# Mutating a nanobody against a putative quinol monooxygenase

The target is a putative quinol monooxygenase from Aeromonas.

Target sequence: MTDYERAIQMKIYCVAQYLPKKGCEERLFNALKSLEEGSCQEPGCIQYVTTKRVASPFAEGGGLPIVMNEIWASIDDFEYHCQTKPIKAFFENECLSQNGSVESWDVSIFEGE

Starting nanobody, numbered sequentially rather than by an antibody scheme: QVQLQESGGGLVQAGGSLRLSCAASGRTSSIYIMGWFRQAPGKEREFVAAVRWRVGITYNADSVKGRFTISRDNAKNTVSLQMNSLKPEDTAVYYCAAIVRSSGSYDLSYYWGQGTQVTVSS

The two are predicted to dock like this:
Amino acid sequence: MTDYERAIQMKIYCVAQYLPKKGCEERLFNALKSLEEGSCQEPGCIQYVTTKRVASPFAEGGGLPIVMNEIWASIDDFEYHCQTKPIKAFFENECLSQNGSVESWDVSIFEGE
Amino acid sequence: QVQLQESGGGLVQAGGSLRLSCAASGRTSSIYIMGWFRQAPGKEREFVAAVRWRVGITYNADSVKGRFTISRDNAKNTVSLQMNSLKPEDTAVYYCAAIVRSSGSYDLSYYWGQGTQVTVSS
């Protein structure tokens, strides 16, 4: 990799939004929170923070109530993360399982320096 | 807008194998995830296995890990479930599912096949 190529490598900003099933907000938040330590230890992880939507008269837009805010050093780091065992297990147990806490999800990524 | 057709179900003795197949038609470019769910008599429908359509990453319920393998064939718009070491507890109607995201919406749409019966005798 040339110095020029390294200088223009783009970070990946990920907004992973979740709609919990009725009565599952705390369970889902805690499940996502439990992913933070392991995810932050991955070499490409810059940020991995579980947040809740808050109300403000200046926040009129849509969105889902629980968001994982992620920043990765590269697209390859983001894609590696998605394939790790803890992340696959979260998806299996909370998003796909009938007994899971997630009703709907939306994952978007953006590039920036 | 997605139609799903399952095949491959049947009767098999415990310890045997079956391979289920599901063909998707219609607006298949919108498919995000395809997979299999099952429902035994008197029980709720449960997740079995799924695959992310574009990248091929797979997911499995704990009850079938090591025994069932999901795979996709993008050229034929099909997903298959290889079921090995079958147990009587695997007896159920198996439903193919496709998960589609509507443009401009956070809602997910599930499309279901009609189901195929799998019966495992002891």
């Amino acid at each position: 990799m040339t110095d020029y190529e390294r200088a223009i490598q783009m970070k990946i900003y990920c907004v992973a939004q979740y709609l919990p099933k009725k009565g599952c907000e705390e369970r889902l938040f805690n499940a996502l929170k439990s992913l933070e330590e392991g995810s932050c230890q991955e070499p490409g992880c810059i940020q991995y923070v579980t947040t809740k939507r808050v109300a403000s008269p200046f926040a009129e837009g849509g969105g889902l109530p629980i968001v994982m805010n992620e920043i990765w050093a590269s697209i390859d780091d983001f894609e590696y993360h998605c394939q790790t065992k803890p992340i696959k297990a979260f998806f299996e147990n909370e998003c796909l399982s009938q007994n899971g806490s997630v009703e709907s999800w939306d994952v978007s990524i953006f590039e920036g320096e | 807008q997605v139609q799903l057709q399952e095949s491959g179900g049947g009767l098999v003795q415990a310890g045997g194998s079956l391979r289920l197949s599901c063909a998707a038609s219609g607006r298949t470019s919108s498919i995000y995830i395809m997979g299999w769910f099952r429902q035994a008599p008197g029980k709720e429908r449960e997740f079995v296995a799924a695959v992310r359509w574009r990248v091929g990453i797979t997911y499995n319920a704990d009850s079938v890990k090591g025994r069932f393998t999901i795979s996709r064939d993008n050229a034929k718009n099909t997903v298959s479930l290889q079921m090995n070491s079958l147990k009587p507890e695997d007896t159920a109607v198996y439903y193919c599912a496709a998960i589609v995201r509507s443009s401009g919406s956070y809602d997910l749409s599930y499309y279901w096949g009609q189901g195929t019966q799998v019966t495992v005798s002891s």

All structures and effects on binding described here are computed predictions, and none has been measured in an experiment.

## Ile33Val

Predicted affinity falls sharply. In the parent sequence, Ile33 of CDR1 rests against Phe91 on a target helix, whereas the mutant cannot be placed on the target with confidence. Valine keeps the branched, hydrophobic character but is one carbon smaller, which suggests that the contact depends on the full reach of isoleucine. Ile33 stays.

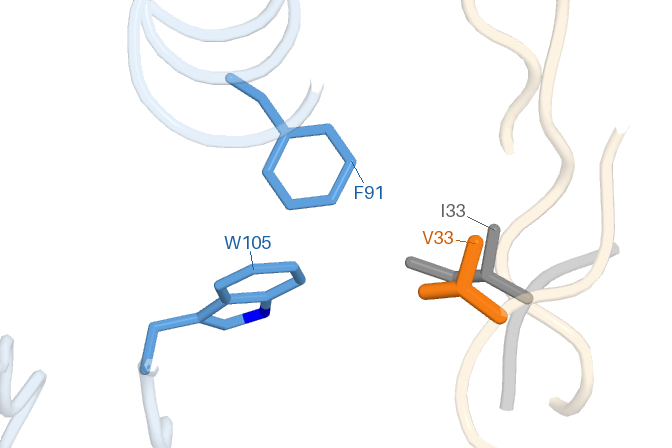
Ile33Val beside target Phe91 and Trp105, with the old side chain in gray, the new one in orange and target residues in blue. In every panel, a dashed line is a polar contact in that particular model; the text goes by what most predictions agree on, which may be fewer bonds.

## Ser109Leu

This mutation leaves predicted affinity about where it was. Ser109 in CDR3 has no persistent contact with the target, and leucine finds none either. A larger hydrophobic group presumably offers little when there is no target surface to bury it against, and the parent sequence keeps serine.

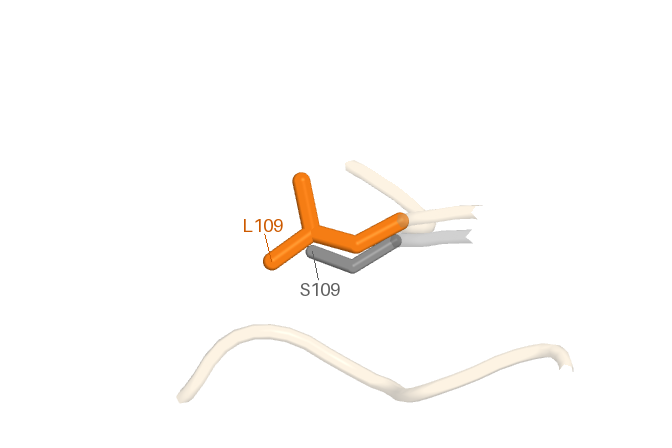
Ser109Leu, with no target residue near enough to be drawn.

## Tyr106Leu

The mutant is a much poorer predicted binder. Tyr106 in CDR3 lies against target Gln17, Gly63, Leu64 and Asp106, and makes a backbone hydrogen bond to target Ser104. With leucine, no reliable complex emerges. This partly polar patch probably suits a long, flat side chain with a polar tip better than a shorter aliphatic one. Tyrosine is retained.

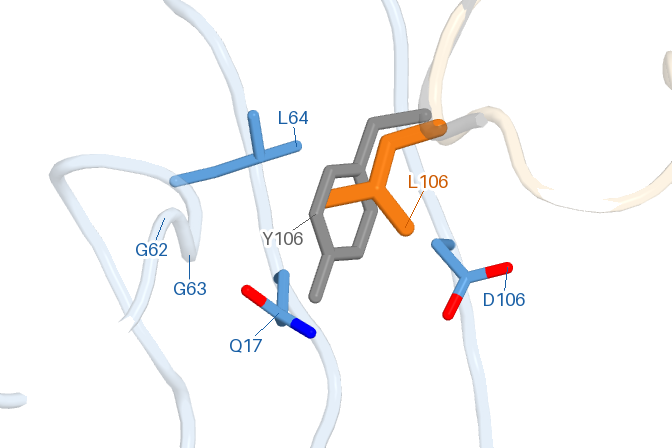
Tyr106Leu among target Gln17, Gly62, Gly63, Leu64 and Asp106.

## Ser102Arg

Predicted affinity is essentially unchanged. Neither serine nor arginine at this CDR3 position engages the target consistently, so the added positive charge has no steady partner. Elsewhere, binder Leu108 loses its packing against target Ser104, apparently at little cost. The mutation is not carried forward.

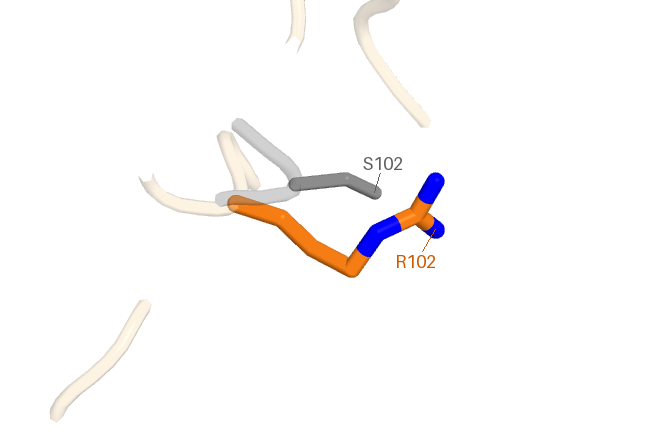
Ser102Arg, with no target residue within drawing range.

## Tyr106Val

Valine brings a steep fall in predicted affinity and is discarded. The parent's tyrosine spans target strand residues Gln17 and Asp106 and loop residues Gly63 and Leu64, while the mutant has no dependable binding geometry. Valine is likely too short to bridge these parts of the target.

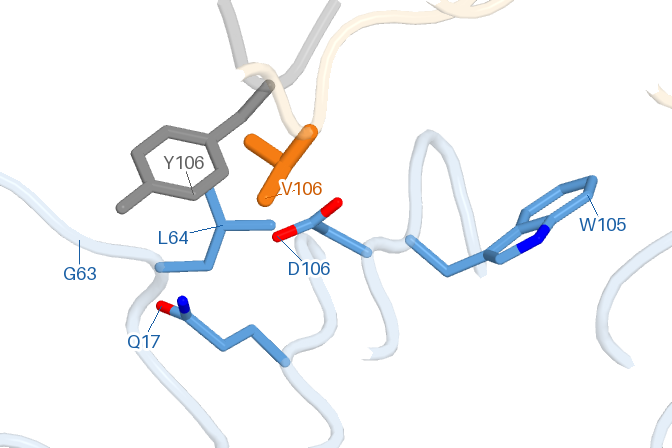
Tyr106Val laid onto the parent's pose, with target Gln17, Gly63, Leu64, Trp105 and Asp106.

## Arg101Tyr

The result is a far poorer predicted binder. Arg101 in CDR3 packs against target Asp106, forms a salt bridge with it and hydrogen bonds to the backbone of target Trp105. The mutant's placement is too uncertain to assign contacts. Tyrosine cannot supply a positive charge, so loss of the ion pair is a plausible cause. Arginine stays.

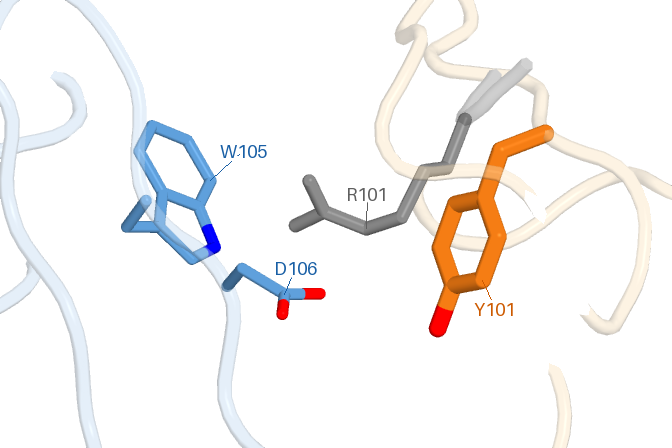
Arg101Tyr superimposed on the parent's pose, beside target Trp105 and Asp106.

## Tyr32Ser

Predicted affinity rises, and this mutant becomes the parent sequence. Tyr32 in CDR1 packs against and hydrogen bonds to target Trp105, whereas serine makes no lasting target contact, so the local contacts do not explain the gain. Elsewhere, binder Asp62 no longer sits close to the like-charged target Glu92. Removing the ring may let the nanobody settle a little differently, but that is only an inference.

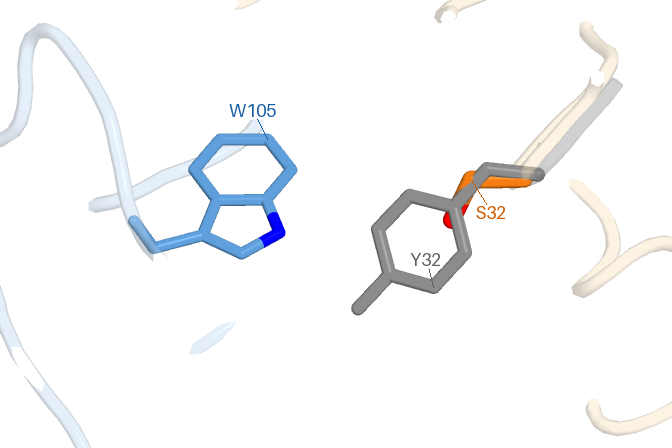
Tyr32Ser next to target Trp105.

## Tyr106Pro

Against the new parent sequence, predicted affinity falls. Proline still packs against target Asp106 but gives up tyrosine's contacts with target Gln17, Gly63 and Leu64, along with the backbone hydrogen bond to Ser104. Its compact ring covers less surface and constrains the CDR3 backbone, and either effect could contribute. The mutation is dropped.

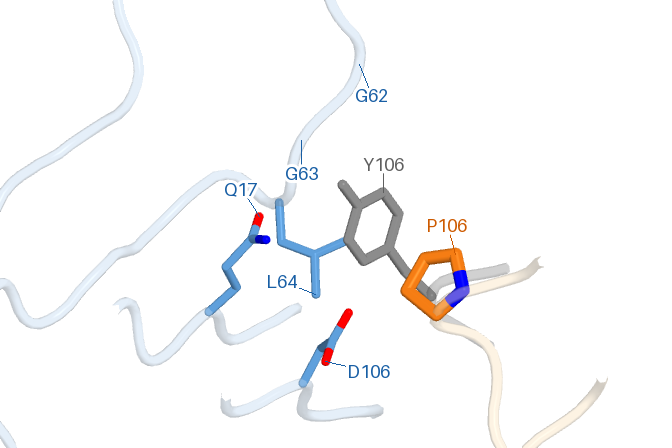
Tyr106Pro with target Gln17, Gly62, Gly63, Leu64 and Asp106.

## Tyr59Glu

This mutant is a much poorer predicted binder and is set aside. Tyr59 in CDR2 lies across Lys88, Phe91, Glu92 and Leu96 on the target's helical surface. Glutamate yields no trustworthy model of the complex. It removes a broad aromatic face and would put a negative charge near target Glu92, both probably unfavorable.

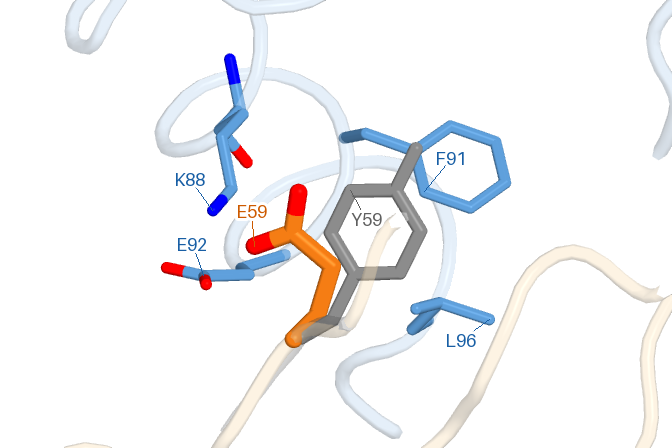
Tyr59Glu laid onto the parent's pose, with target Lys88, Phe91, Glu92 and Leu96.

## Arg52Phe

Predicted affinity falls with phenylalanine. Arg52 in CDR2 only grazes target Phe91, and the new ring packs against that residue. An added aromatic contact looks attractive, so the contacts alone do not account for the loss. The position may prefer a polar side chain, and the parent sequence keeps arginine.

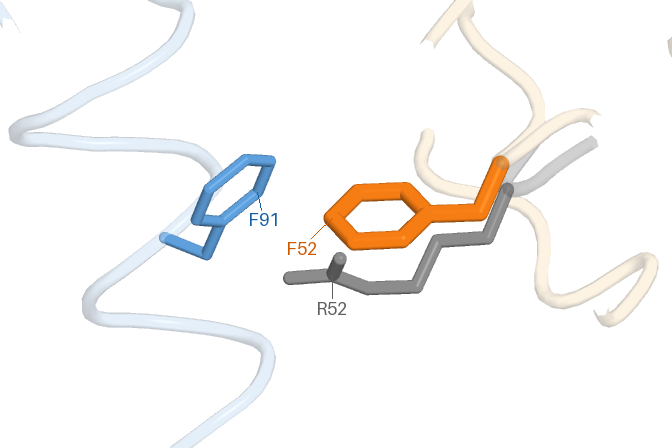
Arg52Phe beside target Phe91.

## Tyr59Gln

A large fall in predicted affinity follows. Glutamine packs against target Lys88 and hydrogen bonds to its backbone and to target Glu92, but loses tyrosine's packing with Phe91, Glu92 and Leu96. The new polar bonds apparently cannot replace the ring's coverage, and Tyr59 stays.

Other contacts shift too. Binder Phe47 trades a backbone hydrogen bond to target Gln98 for packing against Glu92, and binder Tyr106 gains a hydrogen bond to target Gln17. Binder Ile57 loses its packing with target Lys88, and binder Asn60 its backbone hydrogen bond to target Glu92.

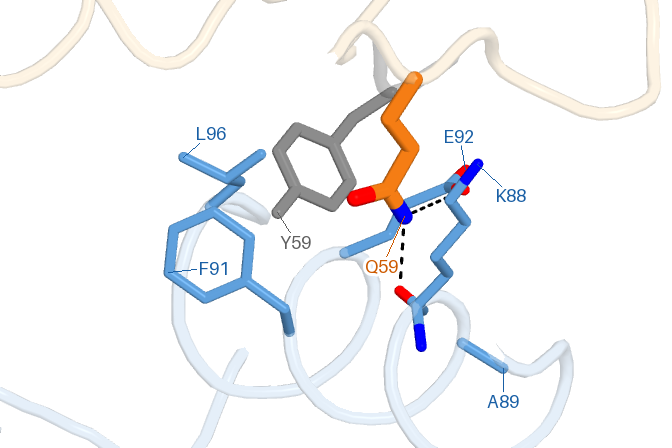
Tyr59Gln among target Lys88, Ala89, Phe91, Glu92 and Leu96.

## Arg52Ser

The mutant and the parent sequence are comparable predicted binders. Serine loses arginine's glancing contact with target Phe91, and binder Asp62 again approaches the like-charged target Glu92. Neither the length nor the charge of Arg52 therefore seems essential, but with no clear gain the mutation is not adopted.

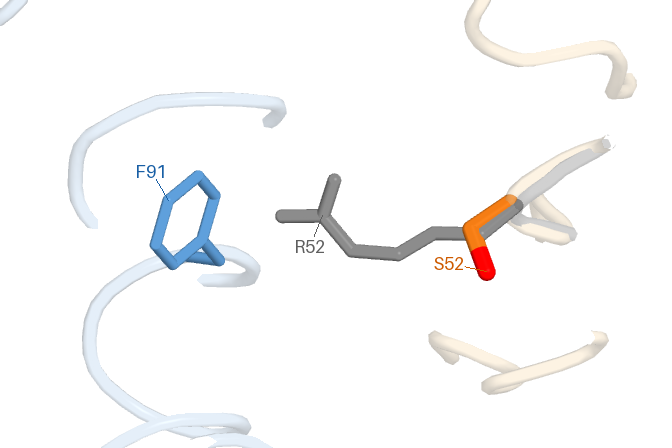
Arg52Ser near target Phe91.

## Tyr59Met

Predicted affinity falls steeply. In place of tyrosine's packing across target Lys88, Phe91, Glu92 and Leu96, methionine gives no well-defined binding arrangement. Taken with glutamate and glutamine, this suggests that a flexible chain, whether polar or hydrophobic, cannot stand in for the broad, rigid ring. The parent sequence is unchanged.

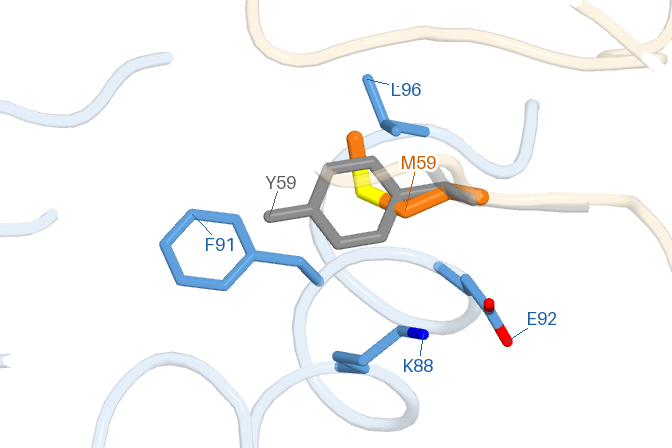
Tyr59Met with target Lys88, Phe91, Glu92 and Leu96.

## Arg52Val

Valine makes the nanobody a far poorer predicted binder. The faint contact between Arg52 and target Phe91 disappears, while binder Tyr106 gains a hydrogen bond to target Gln17. Serine loses the same contact harmlessly, so these changes do not explain the outcome. A hydrophobic residue branched close to the backbone may disturb CDR2 itself. Arginine remains.

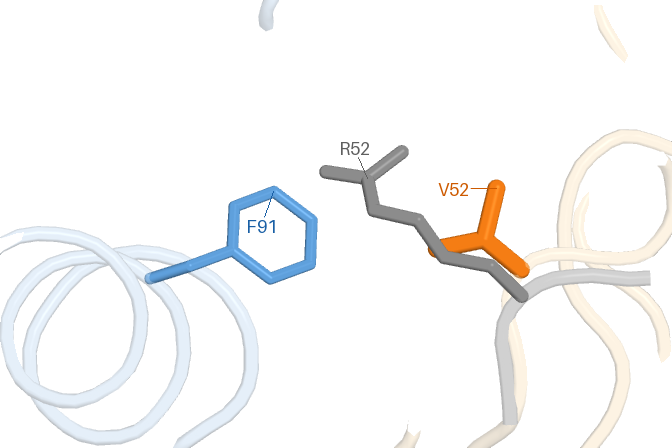
Arg52Val alongside target Phe91.

## Tyr106Arg

Predicted affinity holds roughly level. Arginine keeps the packing against target Leu64 and replaces tyrosine's other contacts with a salt bridge to target Asp106 and a hydrogen bond to the backbone of target Gly62. Binder Leu108 also loses its packing with target Ser104. Arginine's reach and charged tip seem to compensate for the missing ring without surpassing it, so tyrosine stays.

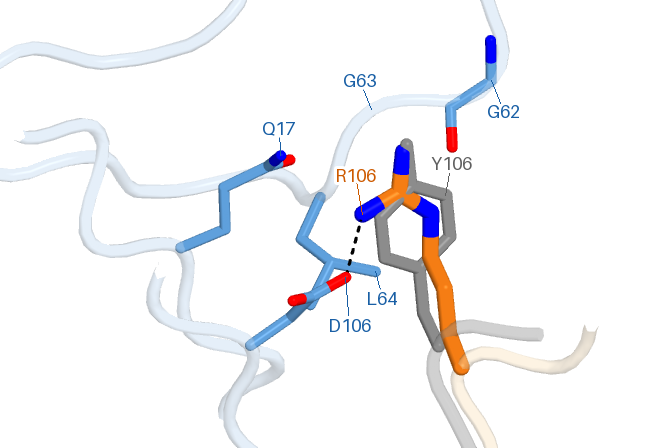
Tyr106Arg amid target Gln17, Gly62, Gly63, Leu64 and Asp106.

## Tyr106Ser

This is a much poorer predicted binder, and it is not kept. Tyrosine's broad packing gives way to marginal contacts with target Leu64, Ser104, Trp105 and Asp106, and binder Phe47 loses its backbone hydrogen bond to target Gln98. A hydroxyl alone appears insufficient. Reach seems to be what separates tyrosine and arginine from serine, proline, valine and leucine here.

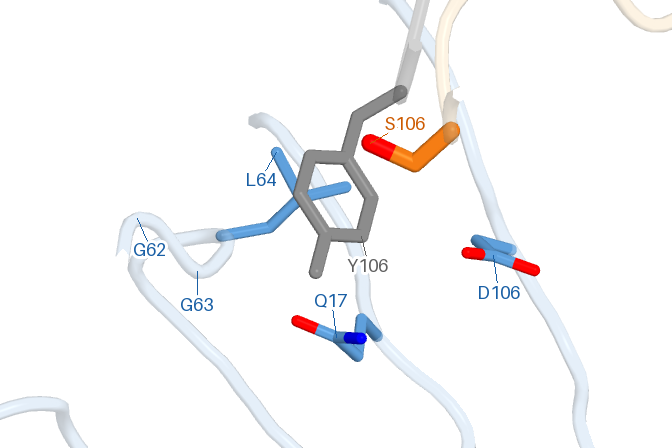
Tyr106Ser facing target Gln17, Gly62, Gly63, Leu64 and Asp106.

## Ile57Tyr

The mutant is a better predicted binder. Ile57 in CDR2 packs against target Gln83 and Lys88; tyrosine preserves both contacts and adds a hydrogen bond to the Gln83 backbone. Gaining a polar anchor without sacrificing packing plausibly explains the improvement, which comes even though binder Asp62 is again close to target Glu92. Ile57Tyr joins Tyr32Ser in the parent sequence.

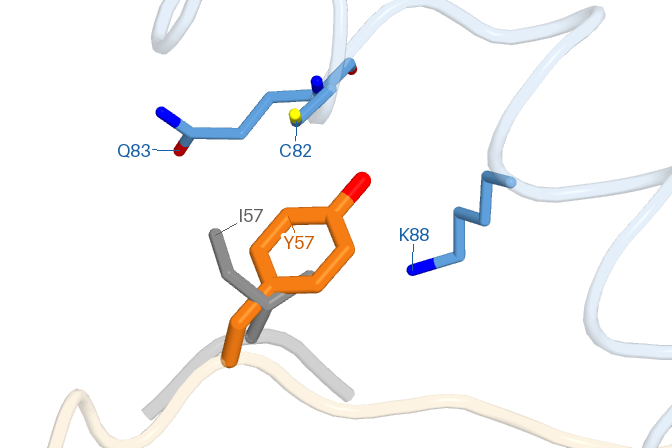
Ile57Tyr beside target Cys82, Gln83 and Lys88.

## Ile33Val on the Tyr32Ser/Ile57Tyr parent

Predicted affinity again falls sharply. Where isoleucine packs against target Phe91, valine only brushes it. Binder Arg52 now packs against that ring, evidently without making up the loss. The same outcome in two backgrounds supports the inference that position 33 needs isoleucine's extra carbon to reach Phe91, and Ile33 is retained.

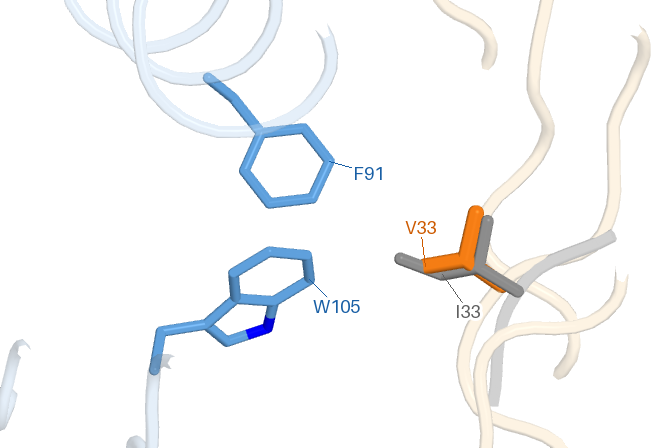
Ile33Val with target Phe91 and Trp105.

## Leu108Tyr

Tyrosine gives a poorer predicted binder and is not adopted. Leu108 in CDR3 rests against target Trp105. The larger ring keeps that contact, adds packing with target Glu103 and Ser104, and hydrogen bonds to the Glu103 backbone. However, binder Tyr106 loses its backbone hydrogen bond to target Ser104. The extra bulk may displace the loop, costing more than the new contacts return.

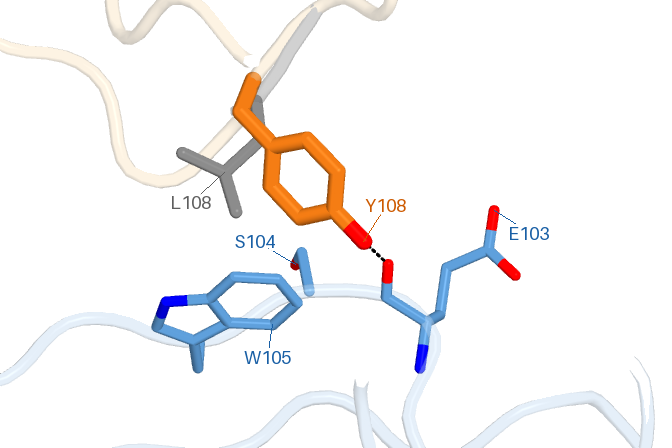
Leu108Tyr against target Glu103, Ser104 and Trp105.

## What the target wants from a binder

The best design overall is Tyr32Ser/Ile57Tyr, a better predicted binder than the starting nanobody, with a confidently modelled interface.

Final sequence: QVQLQESGGGLVQAGGSLRLSCAASGRTSSISIMGWFRQAPGKEREFVAAVRWRVGYTYNADSVKGRFTISRDNAKNTVSLQMNSLKPEDTAVYYCAAIVRSSGSYDLSYYWGQGTQVTVSS

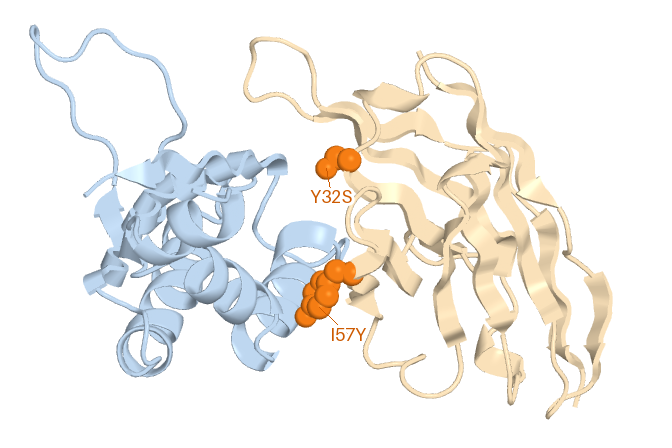
The whole final complex, with the target in pale blue, the binder in pale orange and the Tyr32Ser/Ile57Tyr side chains as orange spheres.

On the target's helical surface, the predictions favor close packing: isoleucine at binder position 33 against Phe91, tyrosine at 59 across Lys88, Phe91, Glu92 and Leu96, and tyrosine at 57 to pack and hydrogen bond at Gln83. Binder Phe47, Thr58, Asn60 and Lys65 add packing, backbone hydrogen bonds and a salt bridge here, although no mutant tests their importance.

Around target Trp105 and Asp106, the predictions favor arginine at binder position 101 for its salt bridge, a long side chain with a polar end at 106 (tyrosine or arginine), and leucine over tyrosine at 108. Binder Ile99 also packs against Trp105, while position 32 does better with a small serine than with tyrosine.

The predictions argue against shortening binder residues 33 or 106, removing the ring at 59, or placing phenylalanine or valine at 52, where arginine and serine both serve. The larger side chains tried at 102 and 109 find no steady partner and bring no gain. Extra contacts alone do not ensure higher predicted affinity, and the addition that is favored, at 57, preserves the packing and hydrogen bonds already in place.